The target is a STAS/SEC14 domain-containing protein from Erythrobacter.

Target sequence: MIVIAPSHSVVLYEELAEVHFSISGFWDLEGMTAFLGKLDATSLPLVKARRPIVVFGDFTDFVPQDRATGDAIRAQLLNAQKFGLRRVSIIGASALVKMQYRRLSDGIEVQFFDDKITALSWLREVRL

Starting nanobody, numbered sequentially along the chain: EVQLVESGGGLVQAGGSLRLSCVASGIGAGLYSMAWYRQPPGNERDWVATIRFWITYYADSVKGRFTVSRDNAKNTLYLQMNSLEPEDTATYYCWDIANDIWGQGTLVTVSS

Folding the sequences together gives this model.
Amino acid sequence: MIVIAPSHSVVLYEELAEVHFSISGFWDLEGMTAFLGKLDATSLPLVKARRPIVVFGDFTDFVPQDRATGDAIRAQLLNAQKFGLRRVSIIGASALVKMQYRRLSDGIEVQFFDDKITALSWLREVRL
Amino acid sequence: EVQLVESGGGLVQAGGSLRLSCVASGIGAGLYSMAWYRQPPGNERDWVATIRFWITYYADSVKGRFTVSRDNAKNTLYLQMNSLEPEDTATYYCWDIANDIWGQGTLVTVSS
């Protein structure tokens, strides 16, 4: 069994109303909820300003997660939608991760791309 | 800077209840992404619970017995602990995830 250590980053581009994150590895519920908490905190200025929010995710080396972690991701996406999330664009997702994430993000506008330039272009169309 | 101060710990008999408080102060204190951890004597810190906005998560060992809540008017995070067991004996810490700030901890001792 190969264990992929979890890692992440989160960046706010406030002028663009964009949150960019990367995530990799396999997570337990403790780690995942801490990451999701950081994502929430990073997004807070946009939520308080009542701005529509778009999110870019880099899923390179992210693997399918277990049920508890998946449920936490689903709950976060539903909550984010209530607070202004419009779109999520993703690069680097494996076929299995795409299958899992499509289920978790049902009802939310999510798209997968091969490269960051295209992913960001699609994300930014909401301002047109 | 954000500062966190826990309180409410003490000695309690098994089956009893305690409510812990974590008071946040300073610029940036918002209590939106917070967690409770505990460190049993001689052991590493264990995750207890996380609150994100209005969503809560619990470690399996405390689910159904512990409840985390937040009072934004008082800048206070609470941990209500019911049906306490000797295995719950630990120093309890709150963690502000956004600012990566920990409190100093409050000791809970559960006697059998």

All structures and effects on binding here were computed, not measured, and reflect how a structure prediction model judged each interface.

The first candidate carried I97Y in CDR3, where the binder's Ile97 lay against the target's Ala34 and Lys38. The modelled interface deteriorated sharply relative to the starting design, which remained the reference. The nanobody could not be placed reliably, perhaps because an aromatic ring was too bulky for this spot on the helix.

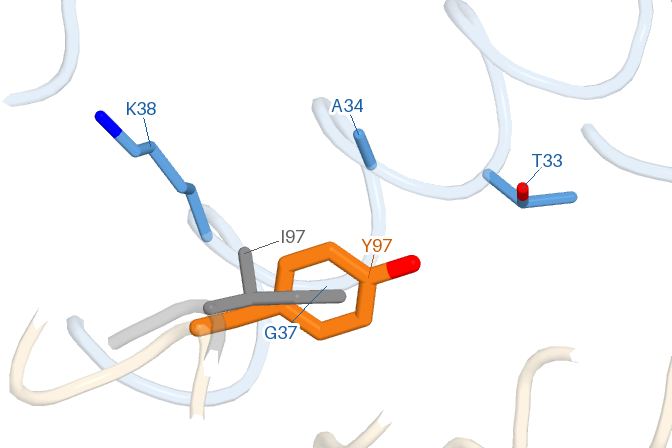
I97Y beside target Ala34 and Lys38, with the old side chain gray, the new one orange and target residues blue. Only one of the repeated predictions is pictured each time, with dashes for its possible hydrogen bonds; the text follows the consensus of the predictions, so the two can differ.

T50I+F53I+I97L altered that position along with CDR2, where Thr50 hydrogen-bonded to target Thr33 and Phe53 touched target Asp40 and Leu44. The combination was predicted to be severely damaging and gave no dependable binding geometry. Isoleucine cannot form threonine's side-chain hydrogen bond, though no single mutation could be blamed.

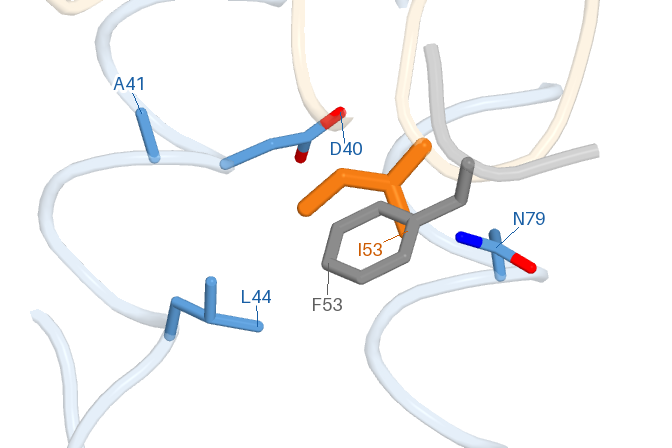
F53I overlaid on the reference pose, near target Asp40 and Leu44.

Next came S33Y+Y57V+I97D. In CDR1, Ser33 sat against target Gly37 and hydrogen-bonded to its backbone; in CDR2, Tyr57 touched target Thr33 and Ala72; and Ile97 supplied a hydrophobic contact. The candidate scored far below the reference, with its placement uncertain. Crowding at binder position 33 and a charge at 97 were both plausible causes.

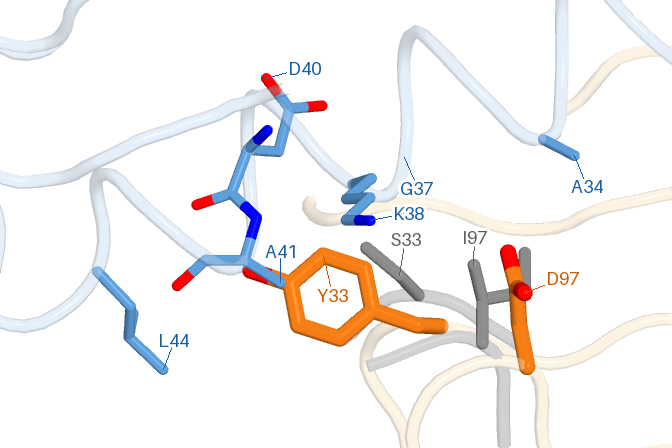
S33Y and I97D near target Ala34, Gly37 and Lys38.

R52K shortened a CDR2 arginine that formed a salt bridge with target Asp40 and touched Leu36, Gly37 and Gln76. The mutation was predicted to be damaging. Lysine kept the salt bridge, stayed against Leu36 and Gly37, and hydrogen-bonded to Gln76, so the contacts did not explain the decline.

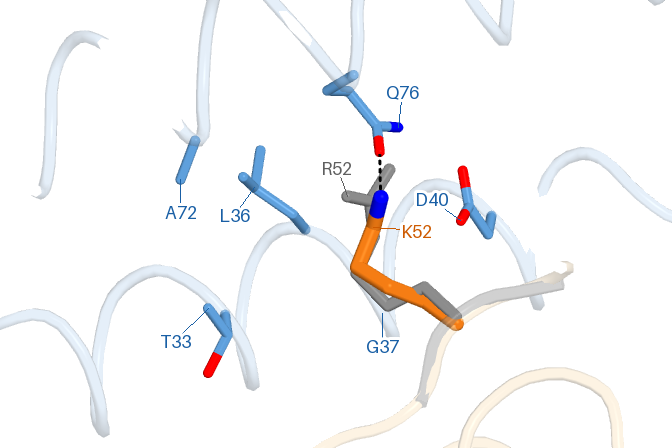
R52K among target Leu36, Gly37, Asp40 and Gln76.

F53D+Y57N+I97V made both CDR2 aromatics polar, at the contacts with target Leu44 and Ala72, and trimmed the isoleucine beside target Ala34. The modelled interface deteriorated greatly, and no trustworthy pose emerged. Lost hydrophobic surface, or repulsion between the new aspartate and target Asp40, may have contributed.

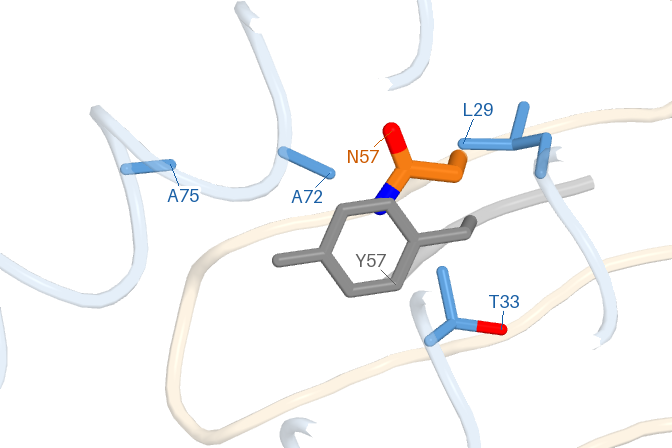
Y57N near target Thr33 and Ala72.

S33H changed only the serine bonded to the backbone of target Gly37. It scored far below the reference and left the binding mode unresolved. Glycine lets a partner approach a helix closely, and a ring probably did not fit where the small hydroxyl had.

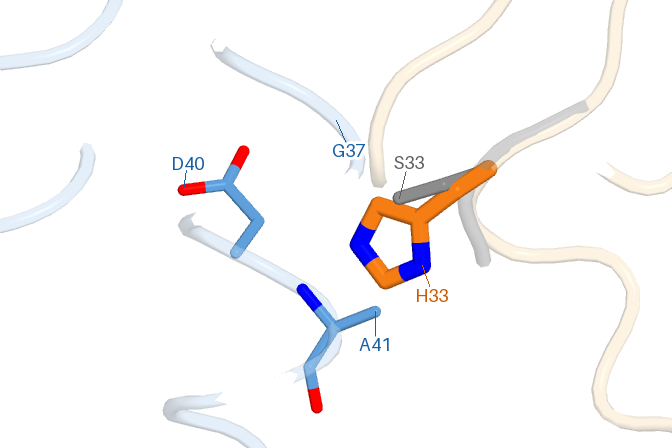
S33H facing target Gly37, Asp40 and Ala41.

In S33P+F53Y+Y57A, that serine became proline, the ring beside target Leu44 gained a hydroxyl, and the ring against target Thr33 and Ala72 was removed. The set was predicted to be highly damaging, with no reliable placement. Proline lacks a hydrogen-bond donor and restricts the backbone, but its effect was not isolated.

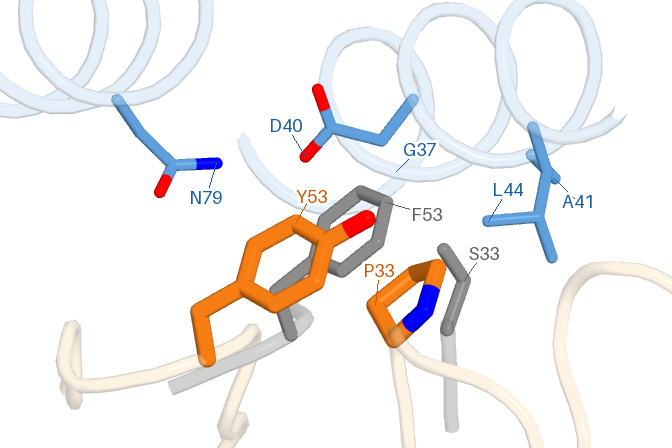
F53Y and S33P near target Gly37, Asp40 and Leu44.

F53I+I55L+Y57E reworked CDR2 at the two aromatics and at Ile55, which rested against target Ala75 and Asn79. Again the candidate scored far below the reference and could not be docked with confidence. Exchanging two rings for an aliphatic and a charged side chain may have spoiled the loop's fit.

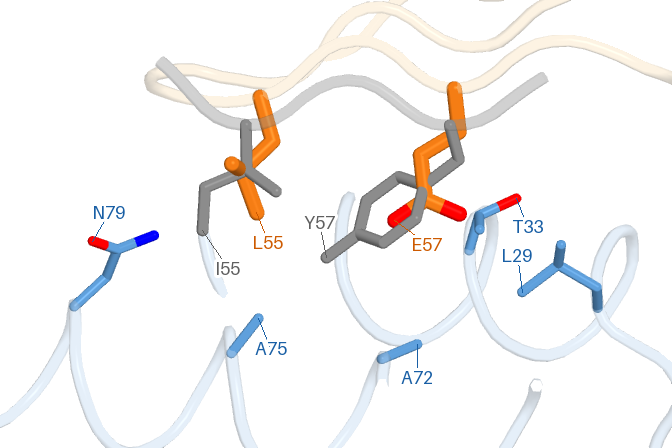
Y57E and I55L near target Thr33, Ala72, Ala75 and Asn79.

T50R+Y57V+Y58N replaced the threonine and tyrosine that met target Thr33, together with Tyr58, which only grazed target Leu29. The modelled interface deteriorated steeply and the pose became uncertain. A long, charged arginine may have been hard to accommodate in the threonine's place, although the other mutations could also have mattered.

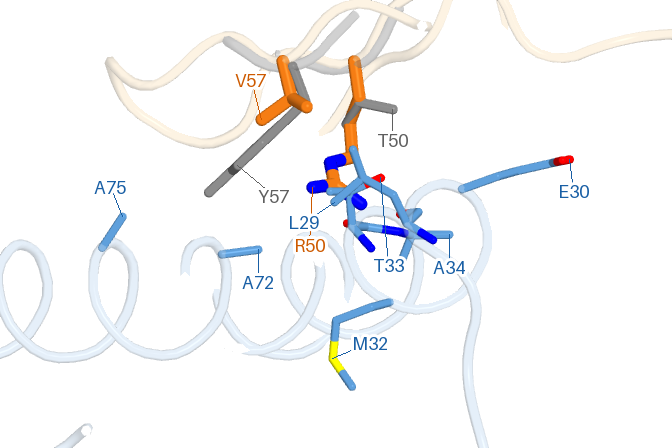
Y57V and T50R overlaid on the reference pose, near target Leu29, Glu30, Thr33 and Ala72.

R52S+W54F+Y57A made three CDR2 side chains smaller: the arginine paired with target Asp40, the tryptophan touching target Phe83, and the tyrosine against target Thr33 and Ala72. The combination was predicted to be strongly advantageous and became the new reference.

The pose shifted. Binder Ser52 hydrogen-bonded to target Asp40, while Ala57 only brushed target Thr33. Binder Phe54 settled among target Asp40, Gln76, Asn79, Ala80 and Phe83, and its backbone hydrogen-bonded to Asp40 and Asn79. Binder Phe53 left Asp40 and now met target Val47 and Phe83, and binder Ile55 reached target Thr33. Shedding bulk probably let the loop sit deeper between the helices, though the credit could not be divided among the three mutations.

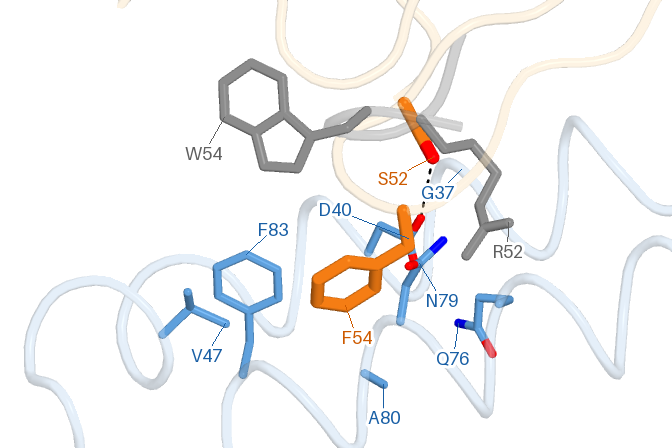
W54F and R52S, with both binders superimposed, near target Asp40, Gln76, Asn79, Ala80 and Phe83.

On this background, F53L replaced the ring lying against target Val47 and Phe83. The modelled interface improved, and the mutation was carried into the reference. Leucine kept Val47, gave up Phe83 and added Asp40 and Leu44, suggesting that a branched aliphatic side chain followed this helix face better than a flat ring.

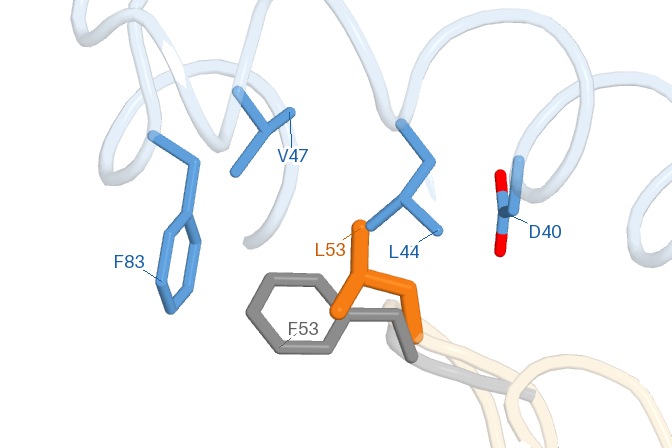
F53L among target Asp40, Leu44, Val47 and Phe83.

Y32G removed the CDR1 side chain that touched target Leu44. The candidate scored below the reference. Glycine made no consistent target contact, and binder Leu53 lost its contact with target Asp40. Leaving Leu44 less covered and making the loop more flexible were both possible costs.

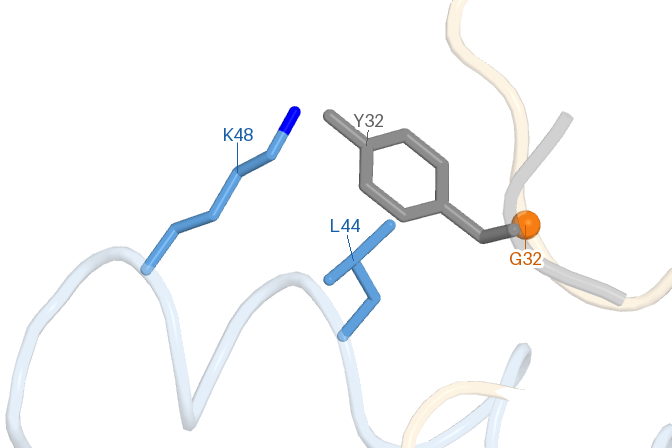
Y32G near target Leu44 and Lys48.

F54N put a small polar group in place of the ring lodged among target Gln76, Asn79, Ala80 and Phe83. It was predicted to be severely damaging. Asparagine retained the backbone hydrogen bonds and added another to target Asp40, but did not reach Phe83. The extra polar bond apparently could not replace hydrophobic burial.

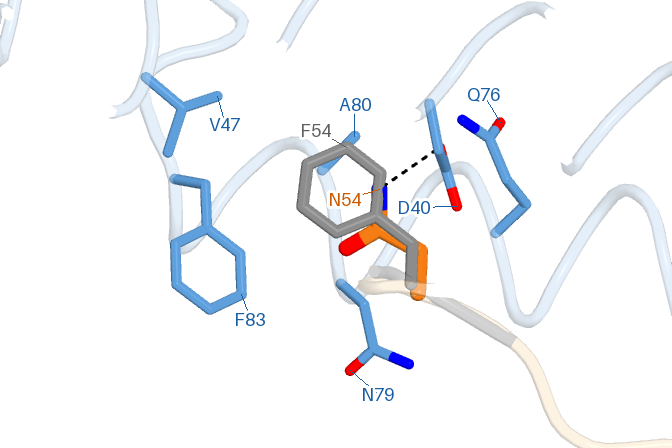
F54N near target Asp40, Asn79, Ala80 and Phe83.

Y32T offered target Leu44 a short, branched side chain instead of the tyrosine. The mutation was predicted to be tolerated, scoring about level with the reference, which stayed unchanged. Threonine touched target Ala41 as well as Leu44, while binder Ile97 lost target Lys38. Taken with the glycine result, this suggested that the position benefited from a side chain but did not need a ring.

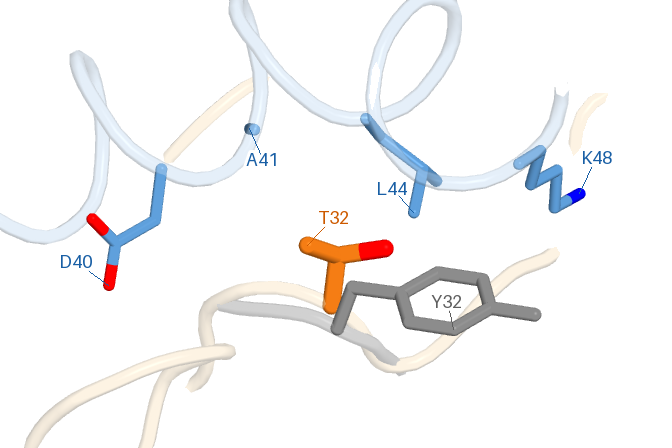
Y32T beside target Ala41 and Leu44.

Y32W+S33D+S52N enlarged the ring beside target Leu44 and replaced the serines bonded to target Gly37 and Asp40. The modelled interface deteriorated badly, leaving no credible pose. All three mutations added bulk, and the aspartate brought negative charge near Asp40, so crowding or repulsion could have been responsible.

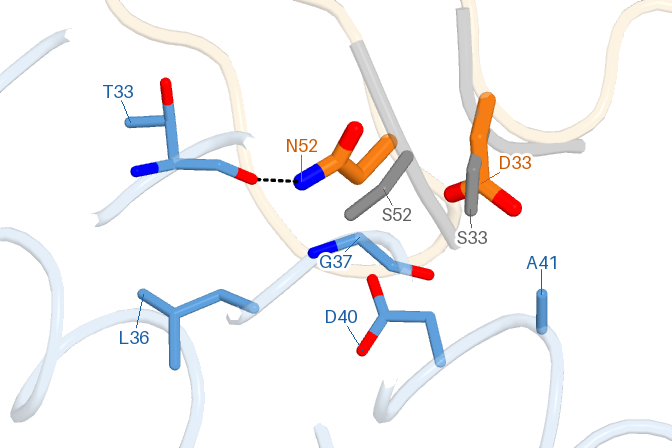
S33D and S52N near target Gly37 and Asp40.

F54W restored the original tryptophan at the site bounded by target Gln76, Ala80 and Phe83. It scored below the reference. The indole kept all of phenylalanine's contacts and also reached target Ser43 and Val47. Lost contacts therefore did not explain the result; the larger ring may simply have fitted less comfortably.

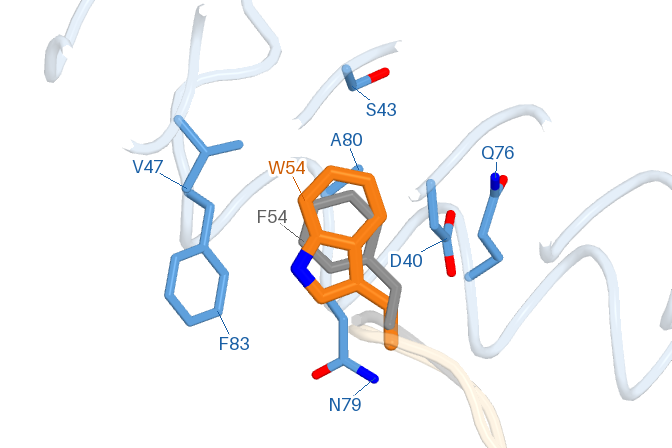
F54W among target Ser43, Val47, Gln76, Ala80 and Phe83.

S33H+L53Y+F54L changed the serine at target Gly37, the leucine along target Leu44 and Val47, and the ring beside target Phe83. The set was predicted to be very damaging, and the nanobody's position became uncertain. S33H had done the same alone in the starting design, so little could be inferred about the other two.

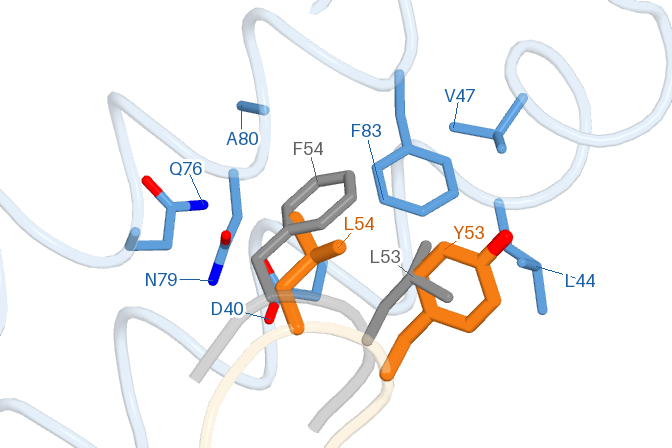
F54L and L53Y near target Leu44, Val47, Ala80 and Phe83.

F54R introduced a positive charge where the phenyl ring lay between target Asp40 and Phe83. The candidate scored far below the reference. Arginine kept the backbone bonds, formed a salt bridge with Asp40 and hydrogen-bonded to target Ser43. It lost Phe83, which binder Leu53 now touched. As with asparagine, polar contacts seemed a poor substitute for the ring.

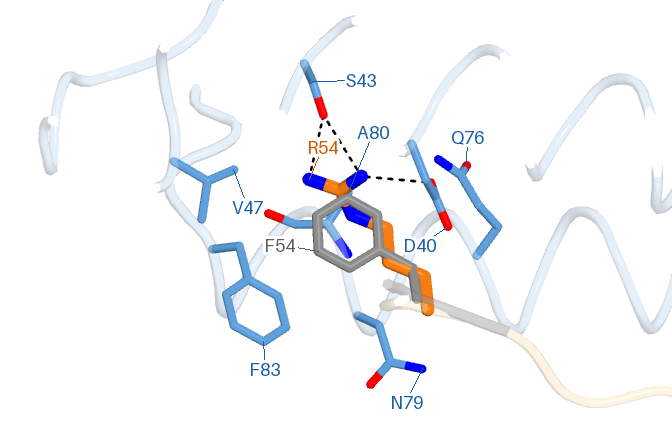
F54R near target Asp40, Ser43 and Phe83.

L53Y put an aromatic in place of the leucine spanning target Asp40, Leu44 and Val47. The modelled interface deteriorated. Tyrosine touched only Val47 and Phe83, just as phenylalanine had in this pose, supporting the inference that rings here turned away from Asp40 and Leu44.

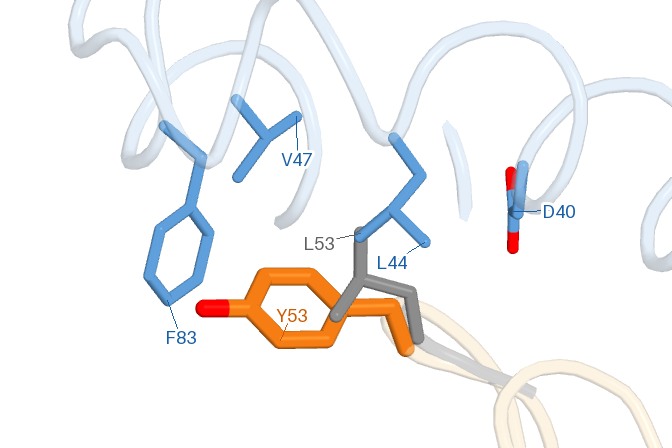
L53Y among target Asp40, Leu44, Val47 and Phe83.

The best design carried R52S+F53L+W54F+Y57A, all in CDR2. It scored far above the starting nanobody, and its interface was predicted with confidence.

Final sequence: EVQLVESGGGLVQAGGSLRLSCVASGIGAGLYSMAWYRQPPGNERDWVATISLFITAYADSVKGRFTVSRDNAKNTLYLQMNSLEPEDTATYYCWDIANDIWGQGTLVTVSS

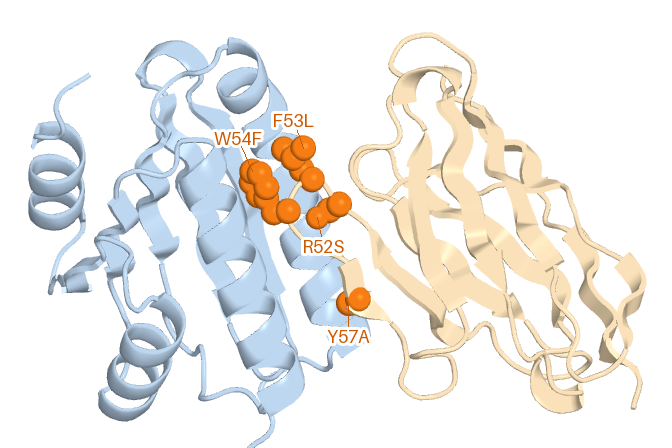
The final complex, with the target pale blue, the binder pale orange and the side chains that differ from the start as orange spheres.

On this helical surface, the predictions favored a compact CDR2 with well-fitted hydrophobic side chains. Binder position 54 did best as phenylalanine, reaching target Phe83 while its backbone bonded to target Asp40 and Asn79. Position 53 did best as leucine, along target Leu44 and Val47. Serine at 52 and alanine at 57 belonged to the favored arrangement, though neither was tested alone, and a salt bridge to Asp40 was not required. In CDR1, the predictions favored the small Ser33 against target Gly37, and either tyrosine or threonine at 32 to cover target Leu44.

The remaining contacts were retained but less well explored. Binder Thr50 bonded to target Thr33, Ile55 lay among target Thr33, Leu36, Ala75 and Gln76, and Trp95 and Ile97 covered target Ala34. Framework Tyr37 and Trp47 met target Glu30 and were never varied. The predictions argued against bulk at binder positions 33 and 97, glycine at 32, aromatics at 53, and polar, charged or oversized side chains at 54, even when these added contacts.